# An antibody Fv against the antirestriction protein ArdA

The starting design is an antibody Fv that sits on bacterial ArdA mainly through its heavy-chain loops.

Target: MSQYNFNLALPTKNFDIQIDVAGCYGYFEHTHYGDECGGGLWFDKTENGDLQLTDYDGVFSLPREVCDALSLHGFVVDSIYYPD

Starting design: VH: QVQLPESGPRLVKPSETLSLTCSVSGESVTNPNSIWTWIRQHPGKGLEWIGNIFALGHPVYSPSLKTRLTISIDTSKNQFYLRLNSATAADTAVYYCARRYRKREEGERGQFLMDVWGQGTTVTVSS VL: DIVMTQSPLSLPVTPGEPASISCRSSQSLLDNDGNNYLDWYLQKPGQSPQLLIYLASNRFSGVPDRFSGSGSGTYFTLKISRVEAEDVGVYYCMQSLQRPFTFGQGTKVEIK

A model of the two together, with the target as the first chain:
Amino acid sequence: MSQYNFNLALPTKNFDIQIDVAGCYGYFEHTHYGDECGGGLWFDKTENGDLQLTDYDGVFSLPREVCDALSLHGFVVDSIYYPD
Amino acid sequence: QVQLPESGPRLVKPSETLSLTCSVSGESVTNPNSIWTWIRQHPGKGLEWIGNIFALGHPVYSPSLKTRLTISIDTSKNQFYLRLNSATAADTAVYYCARRYRKREEGERGQFLMDVWGQGTTVTVSS
Amino acid sequence: DIVMTQSPLSLPVTPGEPASISCRSSQSLLDNDGNNYLDWYLQKPGQSPQLLIYLASNRFSGVPDRFSGSGSGTYFTLKISRVEAEDVGVYYCMQSLQRPFTFGQGTKVEIK
């Protein structure tokens, strides 16, 4: 079966975000538009044990709401992932 | 070494469902770094991305095919699938499965490469 | 959708001579990360496509150094410094910046 245990959901208004903290992987998708506005999220562990977003697939810029939710919950999100 | 043979019927009647299987060997279909992809090649029109499915079972579809398209994964058989409903002659093509692989070096951003392709299978939609 | 336009569509070559293929996109392929999301593939006769160049200018593992990619924004070039007989086939550019991922029409390279 899946090797992932999605044990963290981040509350947002317009997106479903599910994270497997141990597997350093997650996904997001829009509650209305689904896969058209979603994709995978990949993380590395930093030296402090925090999860840093390193990659995503799905859109060329992450929605600000997703970036904000990640940042609010202690994930490290580099400014290059934020939309302009 | 990763291999992605495609299989399925070579002839499909109009209005019926086109169904293909990609059998993954050399890697688990659940690998988080792999995005399992379908591409087709039309006679005279070249290559078209159809869609993909993430290892977690979350599909993404080309908008032009979305209403007819299902991509799914079976972790127990290490396979992923293409199902295209209401086939027409325009769906006649060589169908490829491919791996879009996340390559990452420590301290760098990951890069997604379509580095492994199946051999392709020809599907003709005709009465 | 981003439209990818290749030129030329047919390229007869003499072995040992250089070859150049261009690819133009209807939108900039340059992202906030500084990368151009443009890849090049070769489909040799009777084979499936194979990756040559990713992110405009990076050679994929095992690809000979006679292949080079360049360009930014909306215009990209694949060059072969000295064409060999094994380089015949159809070359495709593809953008992976946004869905749907789209390919150019292909450039058929053949020995004249």
């Amino acid at each position: 079966m899946s090797q992932y245990n999605f044990n963290l959901a981040l509350p947002t208004k317009n997106f479903d975000i599910q994270i497997d903290v141990a597997g350093c992987y997650g996904y997001f998708e829009h509650t209305h538009y689904g896969d058209e506005c979603g994709g995978g999220l990949w993380f590395d562990k930093t030296e402090n044990g925090d999860l840093q977003l390193t990659d995503y697939d799905g859109v060329f810029s992450l929605p600000r709401e997703v970036c904000d939710a990640l940042s609010l919950h202690g994930f490290v999100v580099d400014s290059i992932y934020y939309p302009d | 070494q990763v291999q992605l043979p495609e299989s399925g019927p070579r002839l499909v009647k109009p209005s019926e469902t086109l169904s293909l299987t990609c059998s993954v060997s050399g890697e688990s279909v659940t690998n988080p770094n792999s995005i399992w992809t379908w591409i087709r090649q039309h006679p005279g029109k070249g290559l078209e991305w159809i869609g993909n499915i993430f290892a977690l079972g979350h599909p993404v579809y080309s908008p032009s095919l979305k209403t007819r398209l299902t991509i799914s994964i079976d972790t127990s058989k290490n396979q992923f699938y293409l199902r295209l409903n209401s086939a027409t002659a325009a769906d006649t093509a060589v169908y490829y499965c491919a791996r879009r692989y996340r390559k990452r070096e420590e301290g760098e951003r990951g890069q997604f490469l379509m580095d492994v392709w199946g051999q392709g299978t020809t599907v003709t939609v005709s009465s | 959708d981003i439209v990818m336009t290749q030129s030329p569509l047919s390229l007869p070559v003499t072995p040992g001579e250089p070859a150049s293929i261009s690819c133009r996109s209807s939108q900039s392929l340059l992202d906030n990360d500084g990368n151009n999301y443009l890849d090049w593939y070769l489909q040799k006769p009777g084979q499936s496509p194979q990756l040559l160049i990713y992110l405009a200018s990076n050679r994929f593992s095992g690809v000979p150094d006679r292949f080079s990619g360049s360009g930014s924004g909306t215009y990209f070039t694949l060059k072969i410094s000295r064409v060999e007989a094994e380089d015949v086939g159809v070359y495709y550019c593809m953008q992976s910046l946004q869905r749907p991922f789209t390919f150019g029409q292909g450039t058929k390279v053949e020995i004249k």

Both the structures and the binding verdicts drawn from them are computed, not measured. Numbering runs sequentially along each chain.

CDR-H2 lies on target strands bearing Tyr25, Tyr27, Gly39 and Gly40. CDR-H3 meets target Trp42 and the acidic Asp44, Asp55 and Asp57, while the light chain reaches target Phe60.

## CDR-H2 and the neighbouring loops

Does heavy-chain F54Y improve or worsen binding?

Prediction: It improves it greatly. The ring still rests on target Gly39, Gly40, Trp42 and Asp57, but now also meets Tyr27 and hydrogen-bonds to Asp57. The added hydroxyl probably gives that carboxylate a partner without disturbing the fit. This change is carried forward.

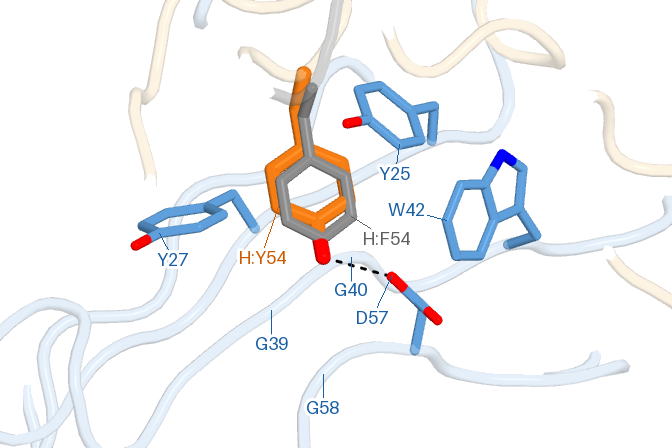
Heavy-chain F54Y, old side chain gray and new orange, with target Tyr27, Trp42 and Asp57 in blue. Here and below, any dashes link polar atoms that lie close in one sampled model; only those that persist from model to model count as bonds in the text.

Heavy-chain H58I: keep or toss?

Prediction: Toss; binding worsens sharply. Histidine touches target Phe6 and Tyr27 and hydrogen-bonds to Gln18. Isoleucine, whose side chain cannot hydrogen-bond, retains only Tyr27, suggesting that the site prefers a small polar ring.

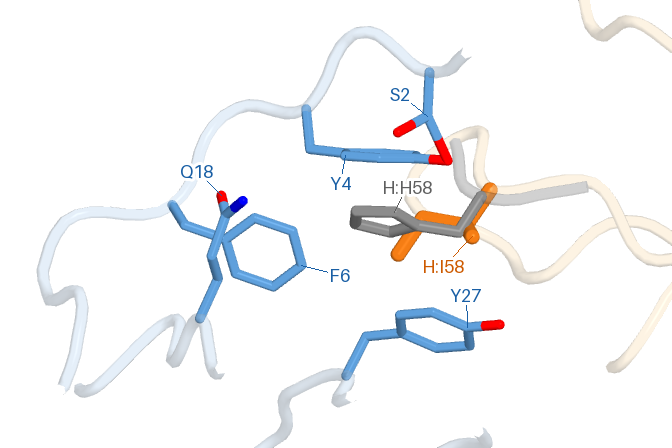
Heavy-chain H58I with target Phe6, Gln18 and Tyr27.

Do heavy-chain N33Y and G110R with light-chain D31W make a gain-of-binding variant?

Prediction: No, binding falls steeply. The larger side chains add contacts with target Trp42, Tyr56, Phe60 and Tyr81, but heavy-chain Arg104 and Arg109 lose packing. The extra bulk may displace CDR-H3, though no single change can be blamed.

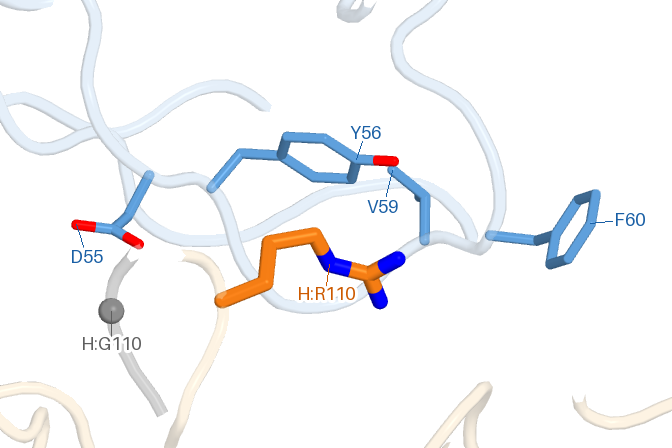
Heavy-chain G110R with target Asp55 and Tyr56.

What happens when the binder carries heavy-chain Y61R?

Prediction: Binding probably stays level. Arginine keeps the backbone hydrogen bond to target Asp35 and adds a salt bridge, perhaps too exposed to water to count for much. Tyrosine stays.

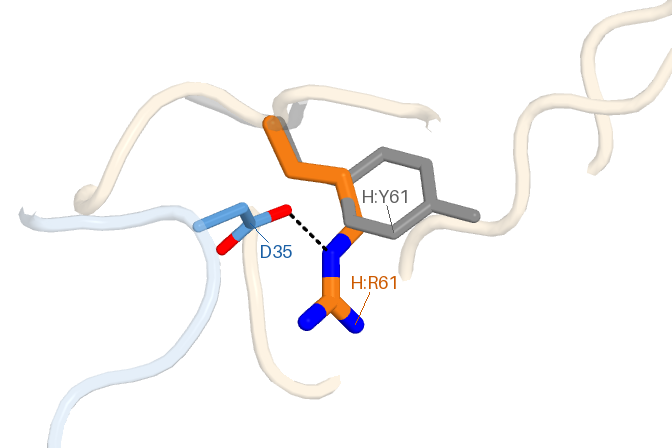
Heavy-chain Y61R with target Asp35.

How does heavy-chain L56V rate as a modification?

Prediction: Very harmful, most likely. Valine keeps target Phe6 and Tyr25 but trades Gly26 for Tyr4, and heavy-chain His58 switches its hydrogen bond from target Gln18 to Glu29. The shorter side chain seems to reseat its neighbours.

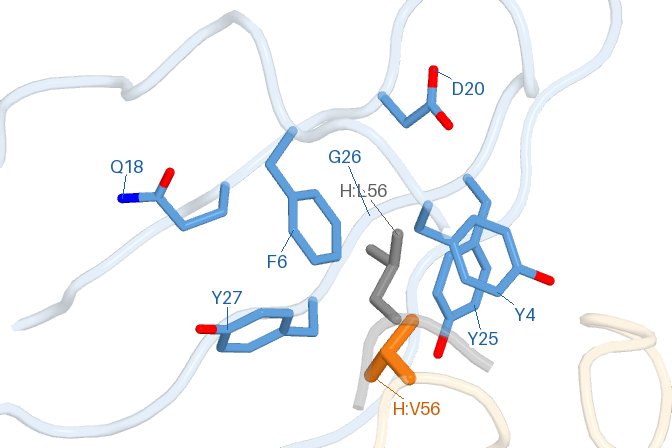
Heavy-chain L56V with target Tyr4, Phe6, Tyr25 and Gly26.

Do heavy-chain A55F, H58Y and Y61G together improve or worsen binding?

Prediction: They worsen it greatly. Phenylalanine settles against target Tyr25, but the new tyrosine lacks histidine's bond to target Gln18, and glycine lets go of target Asp35. Those losses plausibly outweigh the added packing.

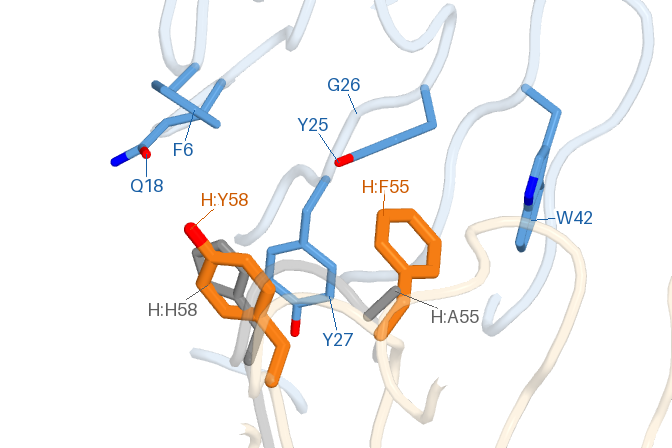
Heavy-chain H58Y and A55F with target Gln18, Tyr25 and Tyr27.

## The target's strands and acidic patches

Heavy-chain V60K and R102H with light-chain N35D: keep or toss?

Prediction: Keep; binding improves. Where valine leans on target Asp35, lysine forms a salt bridge with target Glu29 and hydrogen-bonds to Tyr27 and the Gly34 backbone. Histidine stays against target Trp42 and Asp55, replacing arginine's Asp55 salt bridge and Thr54 hydrogen bond with a hydrogen bond to Asp55. The light-chain aspartate makes no lasting contact. The credit cannot be divided, and all three enter the best design so far.

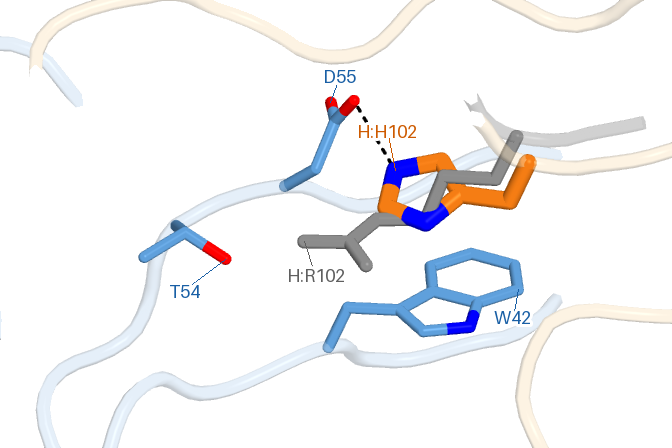
Heavy-chain R102H with target Trp42, Thr54 and Asp55.

Do heavy-chain N33T, A55Q and L56T make a gain-of-binding variant?

Prediction: No, it loses binding. Heavy-chain Thr33 has no stable partner, and Gln55 keeps target Tyr25. Heavy-chain Thr56 exchanges target Gln18 and Gly26 for Phe6 and Tyr27. Heavy-chain His58 again loses its bond to target Gln18, a possible cause.

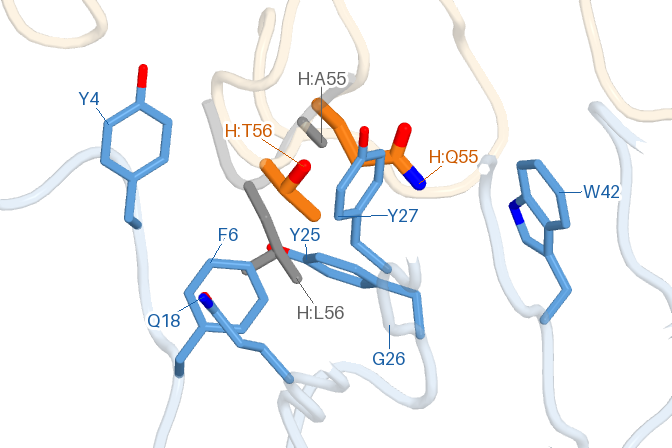
Heavy-chain L56T and A55Q with target Gln18, Tyr25 and Tyr27.

What happens with heavy-chain I35L, L56E and R109Y?

Prediction: Binding probably deteriorates badly. No reliable pose emerges, so new contacts cannot explain it. The changes put at risk packing against target Trp42 and Tyr25 and remove the positive partner of target Asp55.

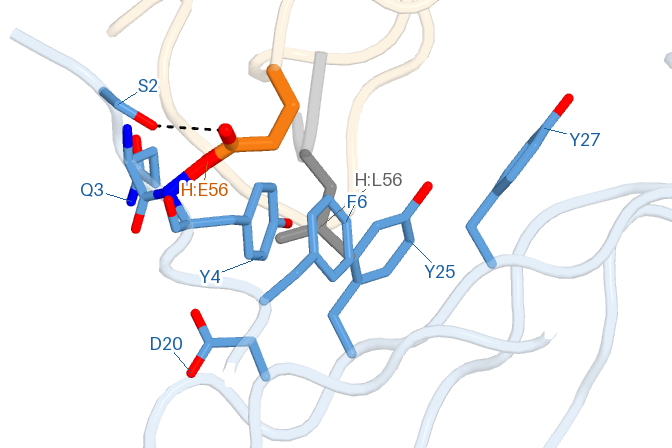
Heavy-chain L56E with target Phe6, Asp20 and Tyr25.

How does heavy-chain R104H rate?

Prediction: Neutral, most likely. A salt bridge to target Asp44 gives way to a hydrogen bond, with packing against Asp44 and Thr54. A polar contact appears sufficient here. Arginine stays.

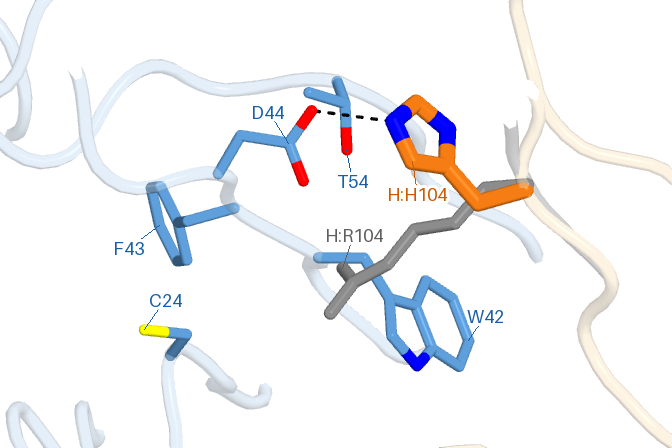
Heavy-chain R104H with target Asp44 and Thr54.

Does heavy-chain Y54W improve or worsen binding?

Prediction: It worsens it greatly. Tryptophan reaches target Gly26 and Trp42 but loses Gly39 and the Asp57 hydrogen bond, and the binder shifts. The double ring is probably too large for tyrosine's seat.

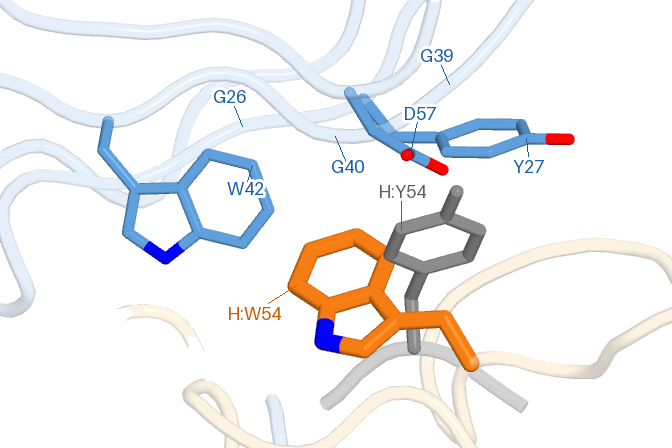
Heavy-chain Y54W with target Gly39, Trp42 and Asp57.

Heavy-chain I35A, K60I and G110T: keep or toss?

Prediction: Toss; binding worsens sharply. The original residues contact target Trp42, Glu29 and Asp55, respectively. The variant cannot be placed with confidence, leaving the cause unresolved.

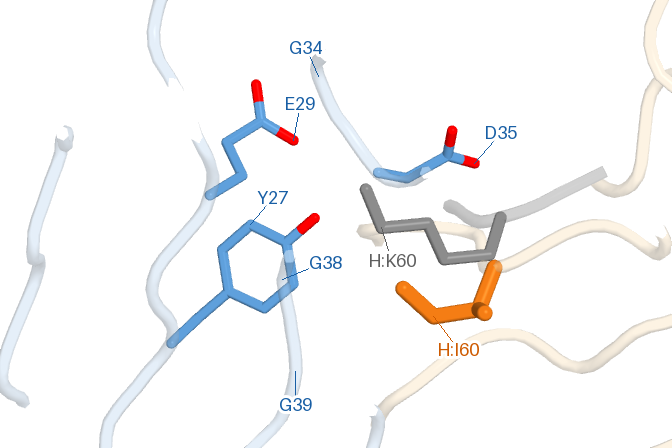
Heavy-chain K60I with target Tyr27, Glu29 and Gly34.

## The light-chain edge and the heavy-chain centre

Do heavy-chain K103V and Q111W with light-chain N32R make a gain-of-binding variant?

Prediction: Yes, it gains binding. Arginine preserves asparagine's contact with target Phe60 and is long enough to hydrogen-bond to the backbone of Ile80 and Tyr82. Valine makes no lasting contact and tryptophan only grazes target Asp55, so arginine is the likeliest contributor, though it is not tested alone. All three are carried forward.

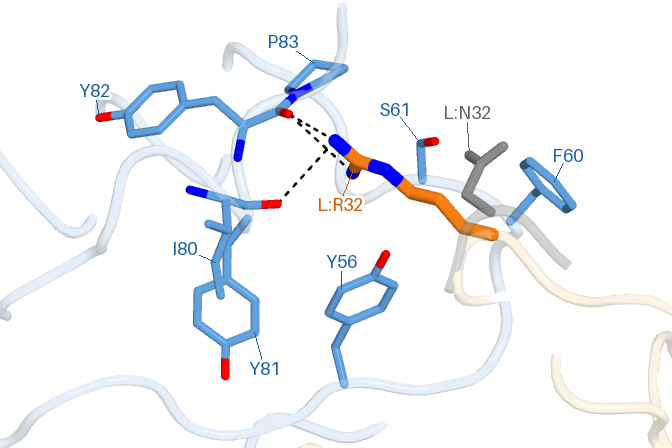
Light-chain N32R with target Phe60, Ile80 and Tyr82.

What happens when the binder carries heavy-chain K60T?

Prediction: Binding probably stays level. Lysine's bonds to target Tyr27, Glu29 and Gly34 disappear. Threonine rests on target Asp35, and heavy-chain Tyr61 regains its backbone bond there, which may compensate. The best design so far keeps lysine.

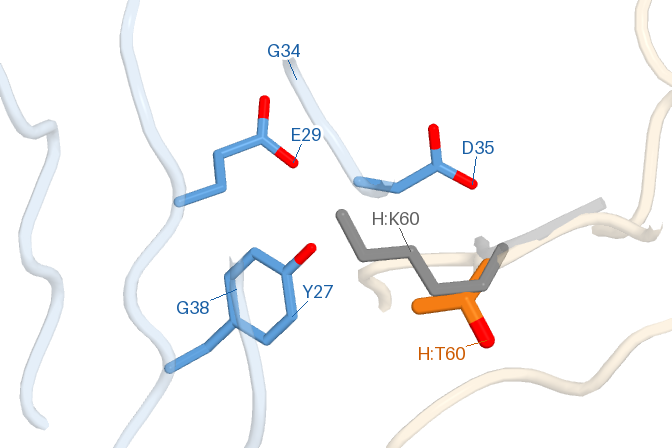
Heavy-chain K60T with target Tyr27, Glu29 and Asp35.

How does heavy-chain Y54F with light-chain D31S and R32G rate?

Prediction: Very harmful, most likely. Phenylalanine keeps the ring contacts but cannot hydrogen-bond to target Asp57, and glycine abandons target Phe60, Ile80 and Tyr82. Serine finds target Val59 in a shifted pose. Either loss could matter.

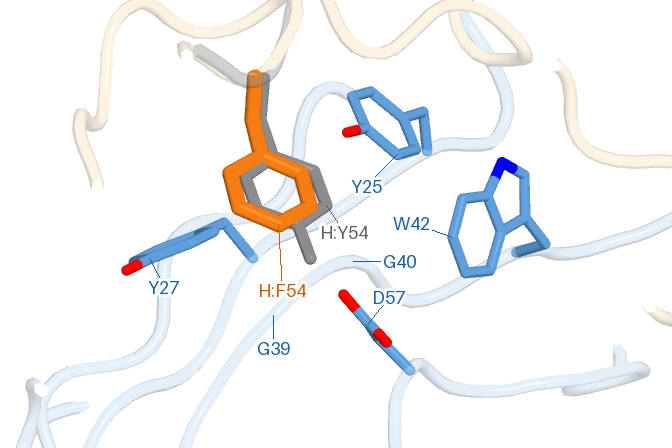
Heavy-chain Y54F with target Tyr27, Gly39, Gly40 and Asp57.

Do heavy-chain I35W, K60A and E108N improve or worsen binding?

Prediction: They worsen it greatly. Tryptophan spreads from target Trp42 onto Gly39 and Gly40, which heavy-chain Tyr54 loses as the pose moves, suggesting competition for one surface. Alanine swaps lysine's bonds for packing against target Asp35 and Glu36, while asparagine only brushes the target.

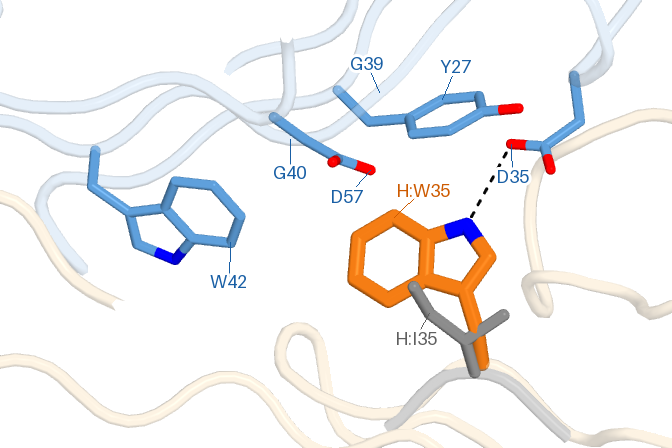
Heavy-chain I35W, with the old binder laid onto the new pose, beside target Gly39, Gly40 and Trp42.

Heavy-chain I35V and L56G with light-chain D31L: keep or toss?

Prediction: Toss; binding worsens sharply. Valine falls short of target Trp42, and glycine gives up the packing against target Gln18, Tyr25 and Gly26. The new leucine meets target Phe60, but light-chain Arg32 loses that contact. Reduced heavy-chain packing is a plausible cause.

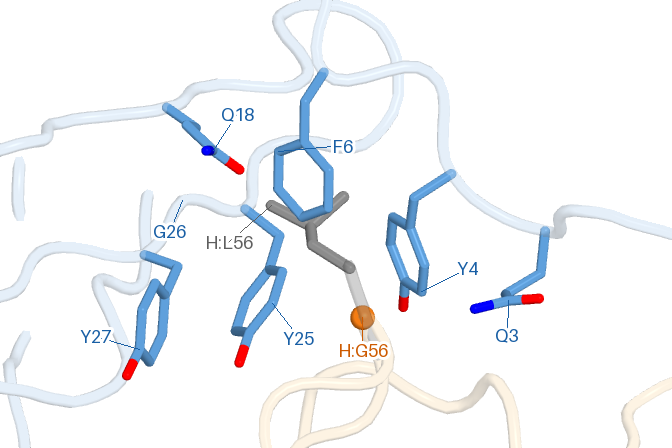
Heavy-chain L56G with target Gln18, Tyr25 and Gly26.

## The whole interface

The best design overall carries heavy-chain F54Y, V60K, R102H, K103V and Q111W with light-chain N32R and N35D. It is predicted to bind far better than the start, in a confidently modelled pose.

Final design: VH: QVQLPESGPRLVKPSETLSLTCSVSGESVTNPNSIWTWIRQHPGKGLEWIGNIYALGHPKYSPSLKTRLTISIDTSKNQFYLRLNSATAADTAVYYCARRYHVREEGERGWFLMDVWGQGTTVTVSS VL: DIVMTQSPLSLPVTPGEPASISCRSSQSLLDRDGDNYLDWYLQKPGQSPQLLIYLASNRFSGVPDRFSGSGSGTYFTLKISRVEAEDVGVYYCMQSLQRPFTFGQGTKVEIK

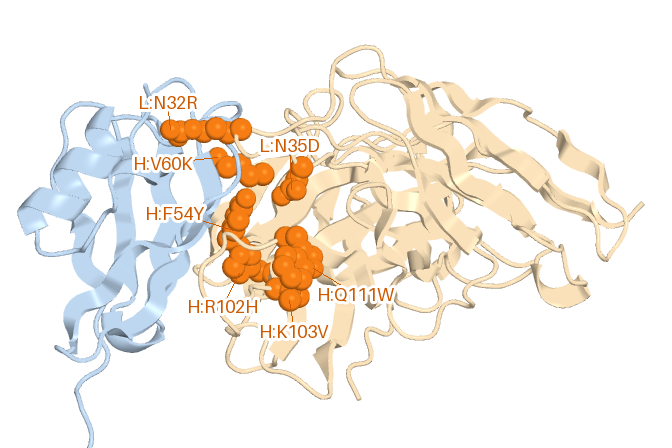
The final complex, target pale blue and binder pale orange, with side chains that differ from the start as orange spheres.

The predictions favor a closely fitted CDR-H2. Heavy-chain Tyr54 covers target Gly39 and Gly40 while hydrogen-bonding to Asp57. Heavy-chain Leu56 supplies hydrophobic reach to target Tyr25 and Gly26, and heavy-chain His58 offers a polar ring to target Gln18. Heavy-chain Ile35 also looks worth keeping against target Trp42, although it is only changed in combinations.

Around this centre, they favor positive or hydrogen-bonding side chains at heavy-chain positions 100, 102, 104 and 109, facing the target's aspartates, and probably a long donor such as light-chain Arg32 near target Ile80 and Tyr82. Heavy-chain positions 60, 61 and 104 each tolerate another polar residue, so an extra salt bridge need not help.

They disfavor enlarging heavy-chain Tyr54, shortening Leu56 or sacrificing the hydrogen bond of His58, and they caution against bulky additions that gain contacts by displacing established ones.